Biochemist: The target is a FinO-like fertility inhibition protein from Cyanophyceae: MDARSEITIKISGSLPPAKPAPNKKVEVELVDQNGLLFRVLLNGKSWRKAEANASEFAEWVASVSGKLAHNPETGFEIIDAGIQIFEKKKKDTTPVESDAVTESQASASA

The starting antibody Fv is: VH: QVQLQESGPGLVKPSETLSLTCTVSGYSIYSFEMVNWIRQPFGKGLEWMGYISRYGDISFNPSLKNRVTISRDTSKNQFSLKLSSVTAADTAVYYCARTGSDEYETYWGQGTTVTVSS VL: DIQMTQSPSSLSASVGDRVTITCRASQDIDRYLNWYQQKPGKAPKLLIYYAKSLQSGVPSRFSGSGSGTDYTFTISSLQPEDIATYFCQQGYDSPFTFGGGTKLEIK

Where do they meet?

Structural biologist: The site spans the target's strands and loop from K19 to E27, strand residues R39 to L41, a helical patch around R48, and the stretch from N71 to I79. All structures and binding effects here are computed, not measured in a laboratory. Numbering is sequential along each chain, and residues without a VH or VL label belong to the target.

Biochemist: VH S31, in CDR-H1, hydrogen-bonds to R39. Does VH S31G hurt or help binding?

Structural biologist: Neither, by prediction, so the starting sequence remains the working design. Glycine only grazes R39, N71 and E77, and nearby packing rearranges. The serine's hydrogen bond seems dispensable.

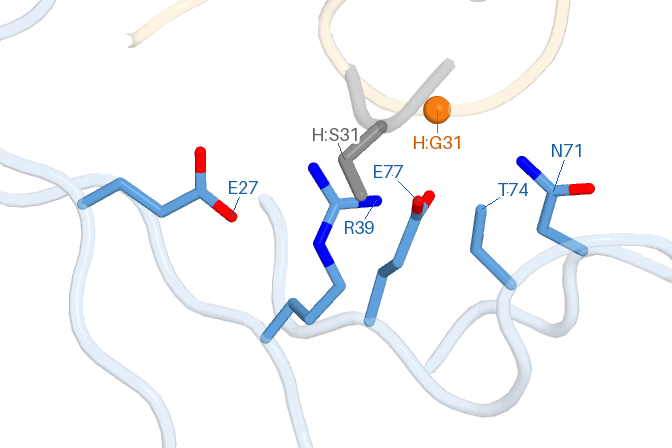
VH S31G beside E27, R39, N71, T74 and E77, with the old side chain gray, the new one orange and target residues blue. Dashes in these pictures mark polar contacts in a single prediction; the text goes by what most predictions agree on, which may be fewer bonds.

Biochemist: VH Y51, in CDR-H2, hydrogen-bonds to N23. VH Y51E: keep or toss?

Structural biologist: Toss; predicted binding worsens. The mutant has no reliable pose, but a shorter, charged glutamate may be a poor substitute for a ring that carries a hydroxyl out to N23.

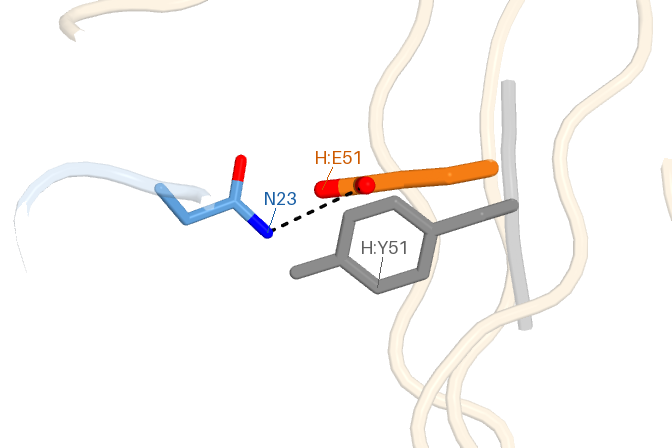
VH Y51E with the target's N23.

Biochemist: VH F32 lies against E27, R39, V40, L41, E77 and I79, and VH Y104, in CDR-H3, against A21 and P22. Do VH F32W and VH Y104I make the association less stable?

Structural biologist: Yes, it is predicted to be less stable, so we drop both. The pose is uncertain. Tryptophan might crowd its site, or isoleucine might cover the proline poorly; this pair cannot tell us which.

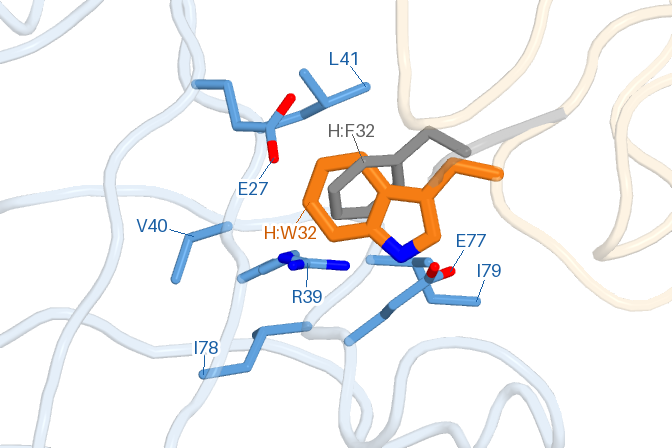
VH F32W, laid onto the earlier pose, among E27, R39, V40, L41, E77, I78 and I79.

Biochemist: VH Y30 only brushes N71 and T74. Does VH Y30P favour binding or disfavour it?

Structural biologist: The prediction favours it, and this becomes the working design. The backbones of VH P30 and VH I29 both hydrogen-bond to N71. Proline restricts backbone rotation, so it probably holds CDR-H1 in a useful shape.

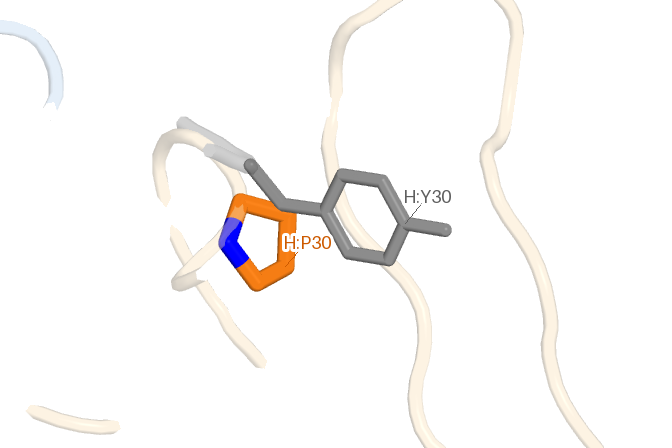
VH Y30P, with no target residue near enough to be drawn.

Biochemist: VH M34 rests on P22, and VL G91, in CDR-L3, makes backbone hydrogen bonds with N23 and K24. Tell me whether VH M34Y with VL G91T affects binding.

Structural biologist: It seems to: predicted binding improves, and both carry forward. VH Y34 still covers P22, VL T91 keeps the bond to N23, VL Y92 takes over the one to K24, and VL Y32 reaches A21. Aromatic rings pack well on proline, and threonine may steady the loop, but their contributions aren't separable.

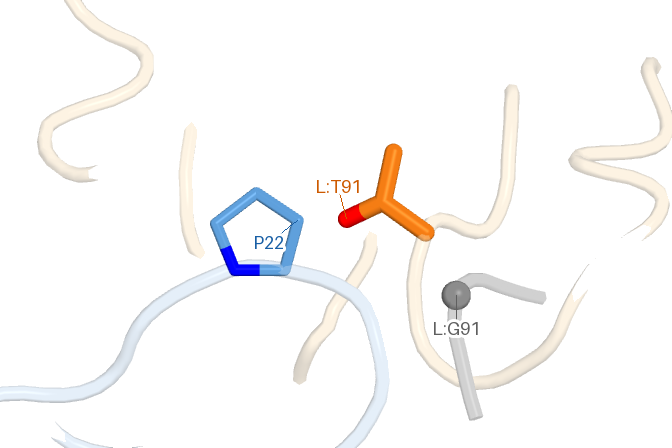
VL G91T near the target's P22.

Biochemist: VH S31 now only skims the target around R39, as VH R54 does around N71. Could VH S31G with VH R54N cost the binder some grip?

Structural biologist: No, the modelled grip tightens, and both join the working design. The pose shifts: VH G31 bonds backbone to backbone with E73, VH N54 hydrogen-bonds to N71 and E73, and framework VH R72 forms a salt bridge with E73. VH Y55 gains L41 but loses its bond to E77. Smaller residues may let the loops settle around E73, though the glycine alone was neutral in the starting design.

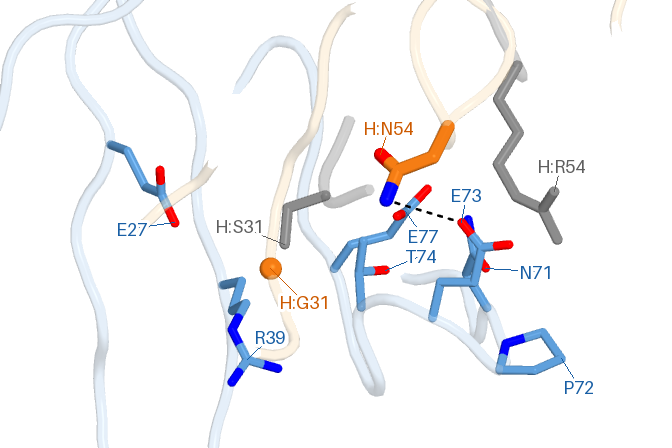
VH S31G and VH R54N with E27, R39, N71, P72, E73, T74 and E77.

Biochemist: VH T99, in CDR-H3, has no lasting target contact. Does VH T99L hurt or help?

Structural biologist: It hurts predicted binding badly, so threonine stays. Leucine makes no lasting contact either, yet VH G31 loses E73, VH F32 loses T74 and VH S101 loses its bond to K19. The extra bulk may displace neighbouring loops.

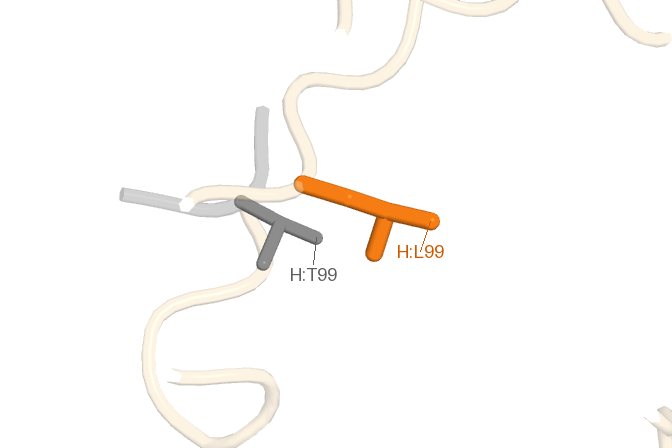
VH T99L, with no target residue within drawing range.

Biochemist: VH E33 and VH G100 make no persistent contact, while VL F96 sits against P22 and N23. VH E33R, VH G100D and VL F96L: keep or toss?

Structural biologist: Keep all three; computed binding improves. VH R33 forms a salt bridge with E73, while VH D100 has no regular partner. VL L96 makes only slight contact, and VL S94 gains a hydrogen bond to N23. Swapping an acid for a base near E73 is an appealing explanation, but it isn't isolated.

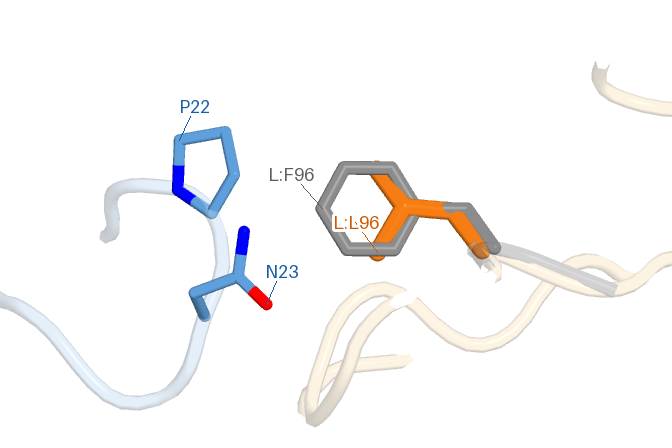
VL F96L beside P22 and N23.

Biochemist: VH G31 and VH R33 both hold E73, and VH T99 still has no steady partner. Do VH G31S, VH R33E and VH T99I make the association less stable?

Structural biologist: Yes, far less stable in the prediction, so none is kept. Serine preserves the backbone bond, but VH E33 puts a negative charge beside E73, and VH Y51 loses its packing on P22. Repulsion is plausible, as is crowding by VH I99, which still doesn't engage the target.

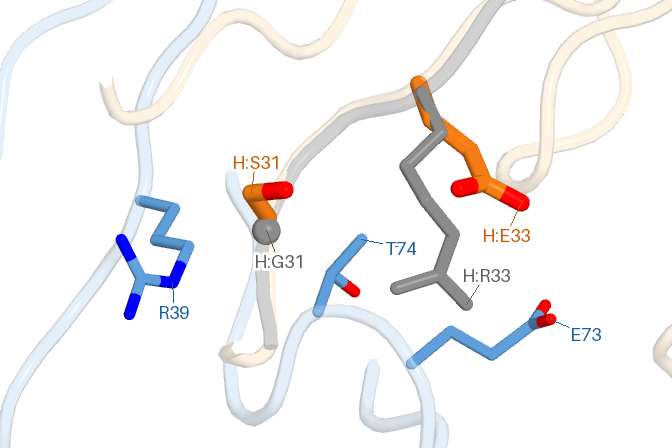
VH G31S and VH R33E with R39, E73 and T74.

Biochemist: VH D102, in CDR-H3, has no consistent contact at this point. Does VH D102R favour binding or disfavour it?

Structural biologist: Neither, the prediction suggests, so aspartate stays. The mutant gains a salt bridge to E29 and a backbone hydrogen bond to E27, but its arginine also approaches R39. Attraction and repulsion may cancel.

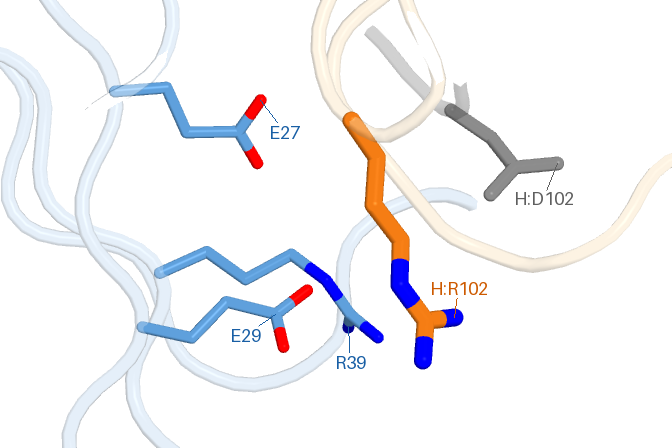
VH D102R with E27, E29 and R39.

Biochemist: Framework residue VL Y49 leans on P20. Tell me whether VL Y49F affects binding.

Structural biologist: It doesn't appear to in the model, and the working design is unchanged. Phenylalanine meets P20 too, so the hydroxyl seems unnecessary.

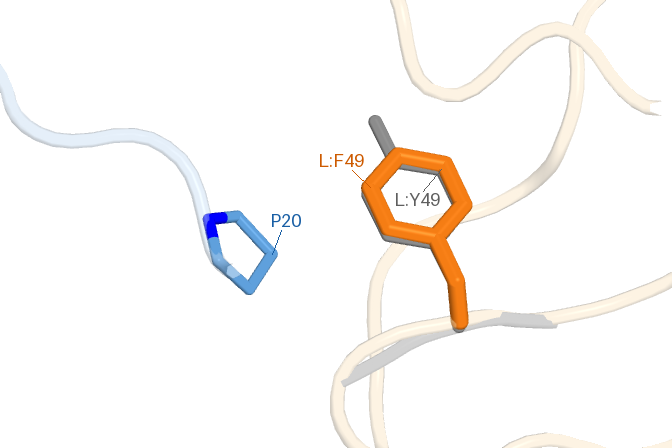
VL Y49F against P20.

Biochemist: Its neighbour VL Y50, in CDR-L2, also covers P20. Could VL Y50N cost some grip?

Structural biologist: Yes, the predicted grip loosens sharply, so we discard it. Asparagine still touches P20, while VH F32 loses I79. A broad ring may brace the whole pose as a small amide cannot, though the contacts don't fully explain so large a drop.

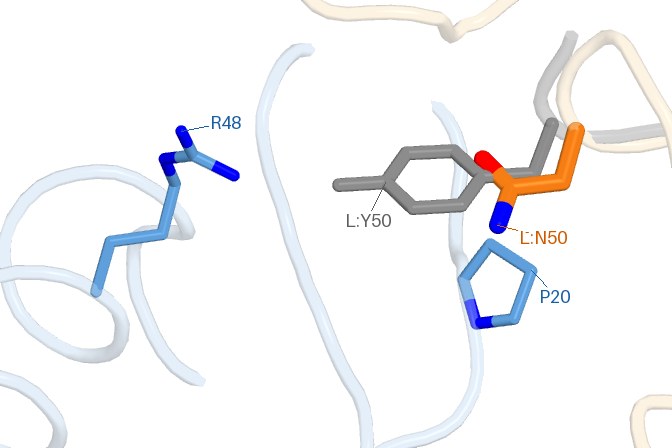
VL Y50N with P20 and R48.

Biochemist: VH Y34 rests on P22, VL Y50 on P20, and VL D93 forms a salt bridge with K24. Do VH Y34M, VL Y50M and VL D93Q hurt or help?

Structural biologist: Together they hurt predicted binding greatly, and we leave them out. Both methionines still reach their prolines, but glutamine gives up the salt bridge. VH G31 loses E73, and VH F32 trades its packing on E27 and R39 for P22. Losing the rings, the charge or both could be responsible.

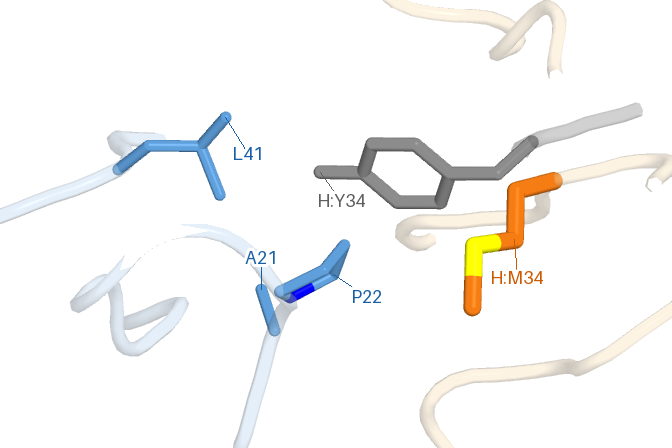
VH Y34M near A21, P22 and L41.

Biochemist: VH I29 now has no stable contact, while VH Y55, in CDR-H2, lies across L41 and I79. VH I29S with VH Y55T: keep or toss?

Structural biologist: Toss; modelled binding worsens. VH S29 finds no partner, VH T55 only skirts N71, T74 and E77, and VH F32 loses I79. Threonine is probably too short to cover that hydrophobic patch, although the serine could also disturb CDR-H1.

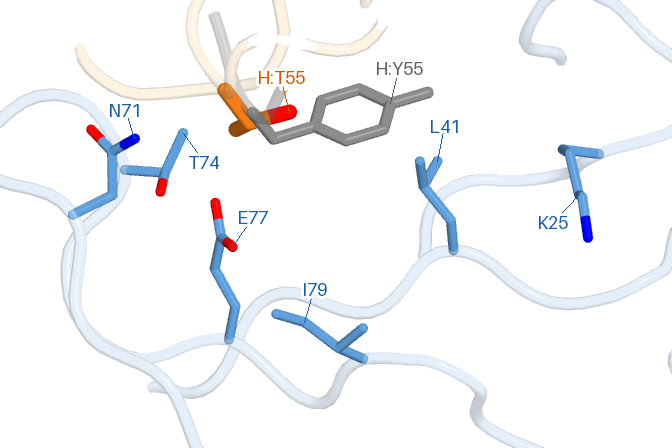
VH Y55T with K25, L41, N71, T74, E77 and I79.

Biochemist: VH G31 and VH N54 make backbone hydrogen bonds to E73 and N71 respectively. VL Y32, in CDR-L1, lies along K24 and K25 and bonds to their backbone. Do VH G31D, VH N54H and VL Y32Q make the association less stable?

Structural biologist: Yes, much less stable as computed, so all are dropped. Without a dependable pose, I can only suggest that aspartate repels E73, histidine fits poorly, or glutamine cannot replace the ring against the lysines.

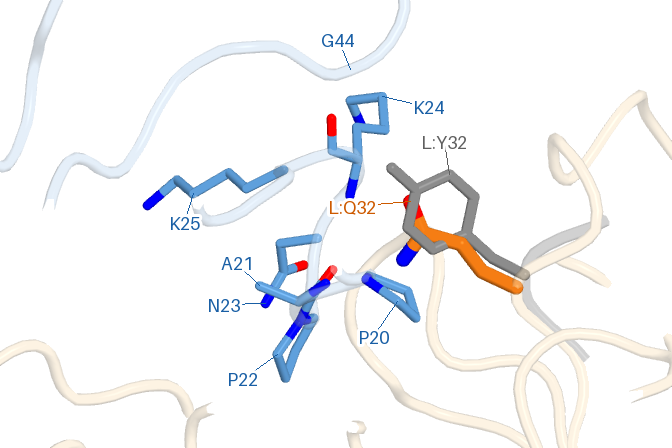
VL Y32Q, laid onto the earlier pose, with P20, A21, P22, N23, K24, K25 and G44.

Biochemist: VH P30 now just grazes R39 and E73. Does VH P30I favour binding or disfavour it?

Structural biologist: The prediction strongly disfavours it, so proline stays. VH I30 touches P72 and E73 and makes a backbone bond to N71, but VH G31 loses E73 and VH F32 loses E27 and R39. Proline's value seems to lie in shaping the loop more than in touching the target.

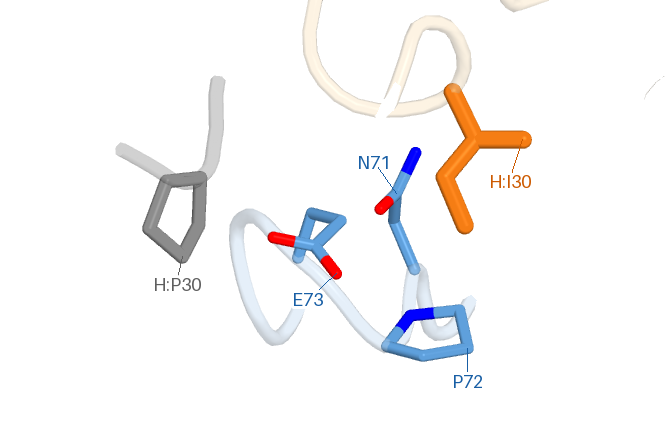
VH P30I with N71, P72 and E73, the old binder laid onto the new pose.

Biochemist: VH Y55 still covers L41 and I79, and VH T99 has no firm contact. Tell me whether VH Y55T with VH T99L affects binding.

Structural biologist: It seems to: predicted binding weakens greatly, and neither is kept. Neither new residue holds the target, and the pose shifts. VH R33 swaps E73 for E27, and VH G31 loses E73 too. The leucine was very damaging alone earlier, so the threonine's share is unclear.

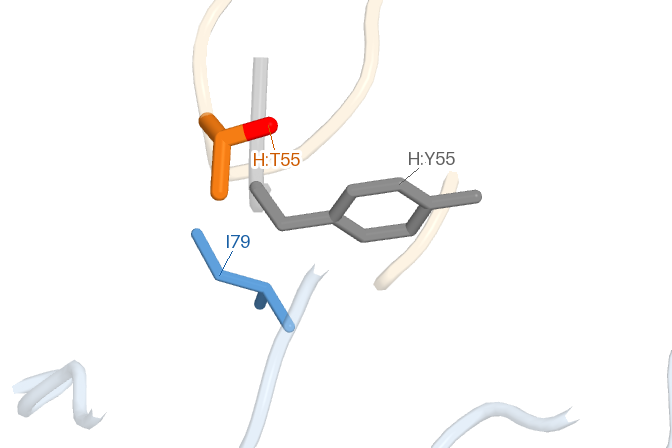
VH Y55T near I79, the old binder laid onto the new pose.

Biochemist: Which design comes out best overall?

Structural biologist: The one carrying VH Y30P, VH S31G, VH E33R, VH M34Y, VH R54N, VH G100D, VL G91T and VL F96L. Its interface is confidently modelled, and it is predicted to bind far better than the start: VH: QVQLQESGPGLVKPSETLSLTCTVSGYSIPGFRYVNWIRQPFGKGLEWMGYISNYGDISFNPSLKNRVTISRDTSKNQFSLKLSSVTAADTAVYYCARTDSDEYETYWGQGTTVTVSS VL: DIQMTQSPSSLSASVGDRVTITCRASQDIDRYLNWYQQKPGKAPKLLIYYAKSLQSGVPSRFSGSGSGTDYTFTISSLQPEDIATYFCQQTYDSPLTFGGGTKLEIK

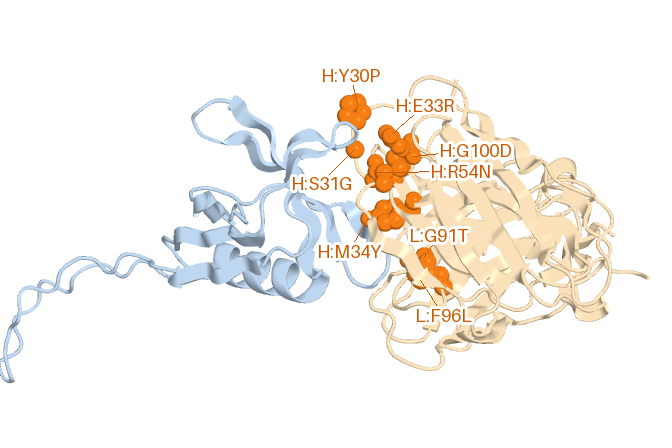
The final complex, with the target pale blue, the binder pale orange and side chains that differ from the start as orange spheres.

Biochemist: So what does this target want from a binder?

Structural biologist: The predictions favour aromatic cover on its hydrophobic spots: VH F32 and VH Y55 over L41 and I79, VH Y34 and VH Y51 on P22, and VL Y50 on P20, with either tyrosine or phenylalanine at VL 49. They favour proline at VH 30 and, in combination, small residues at VH 31 and VH 54 that allow backbone bonds to E73 and N71.

Charges in the best design are complementary, with VH R33 and VH R72 at E73, VL D93 at K24 and VL D30 at R48. VH Y51, VL Y32 and CDR-L3 hydrogen-bond to the N23 to K25 segment. Several of these preferences rest on grouped mutations or on contacts alone.

The predictions argue against acids near E73, replacing the rings at VH 51 or VL 50, and bulky hydrophobic residues at VH 99. An added salt bridge may bring nothing when a like charge sits nearby, and a residue with little target contact may still hold the loops in place.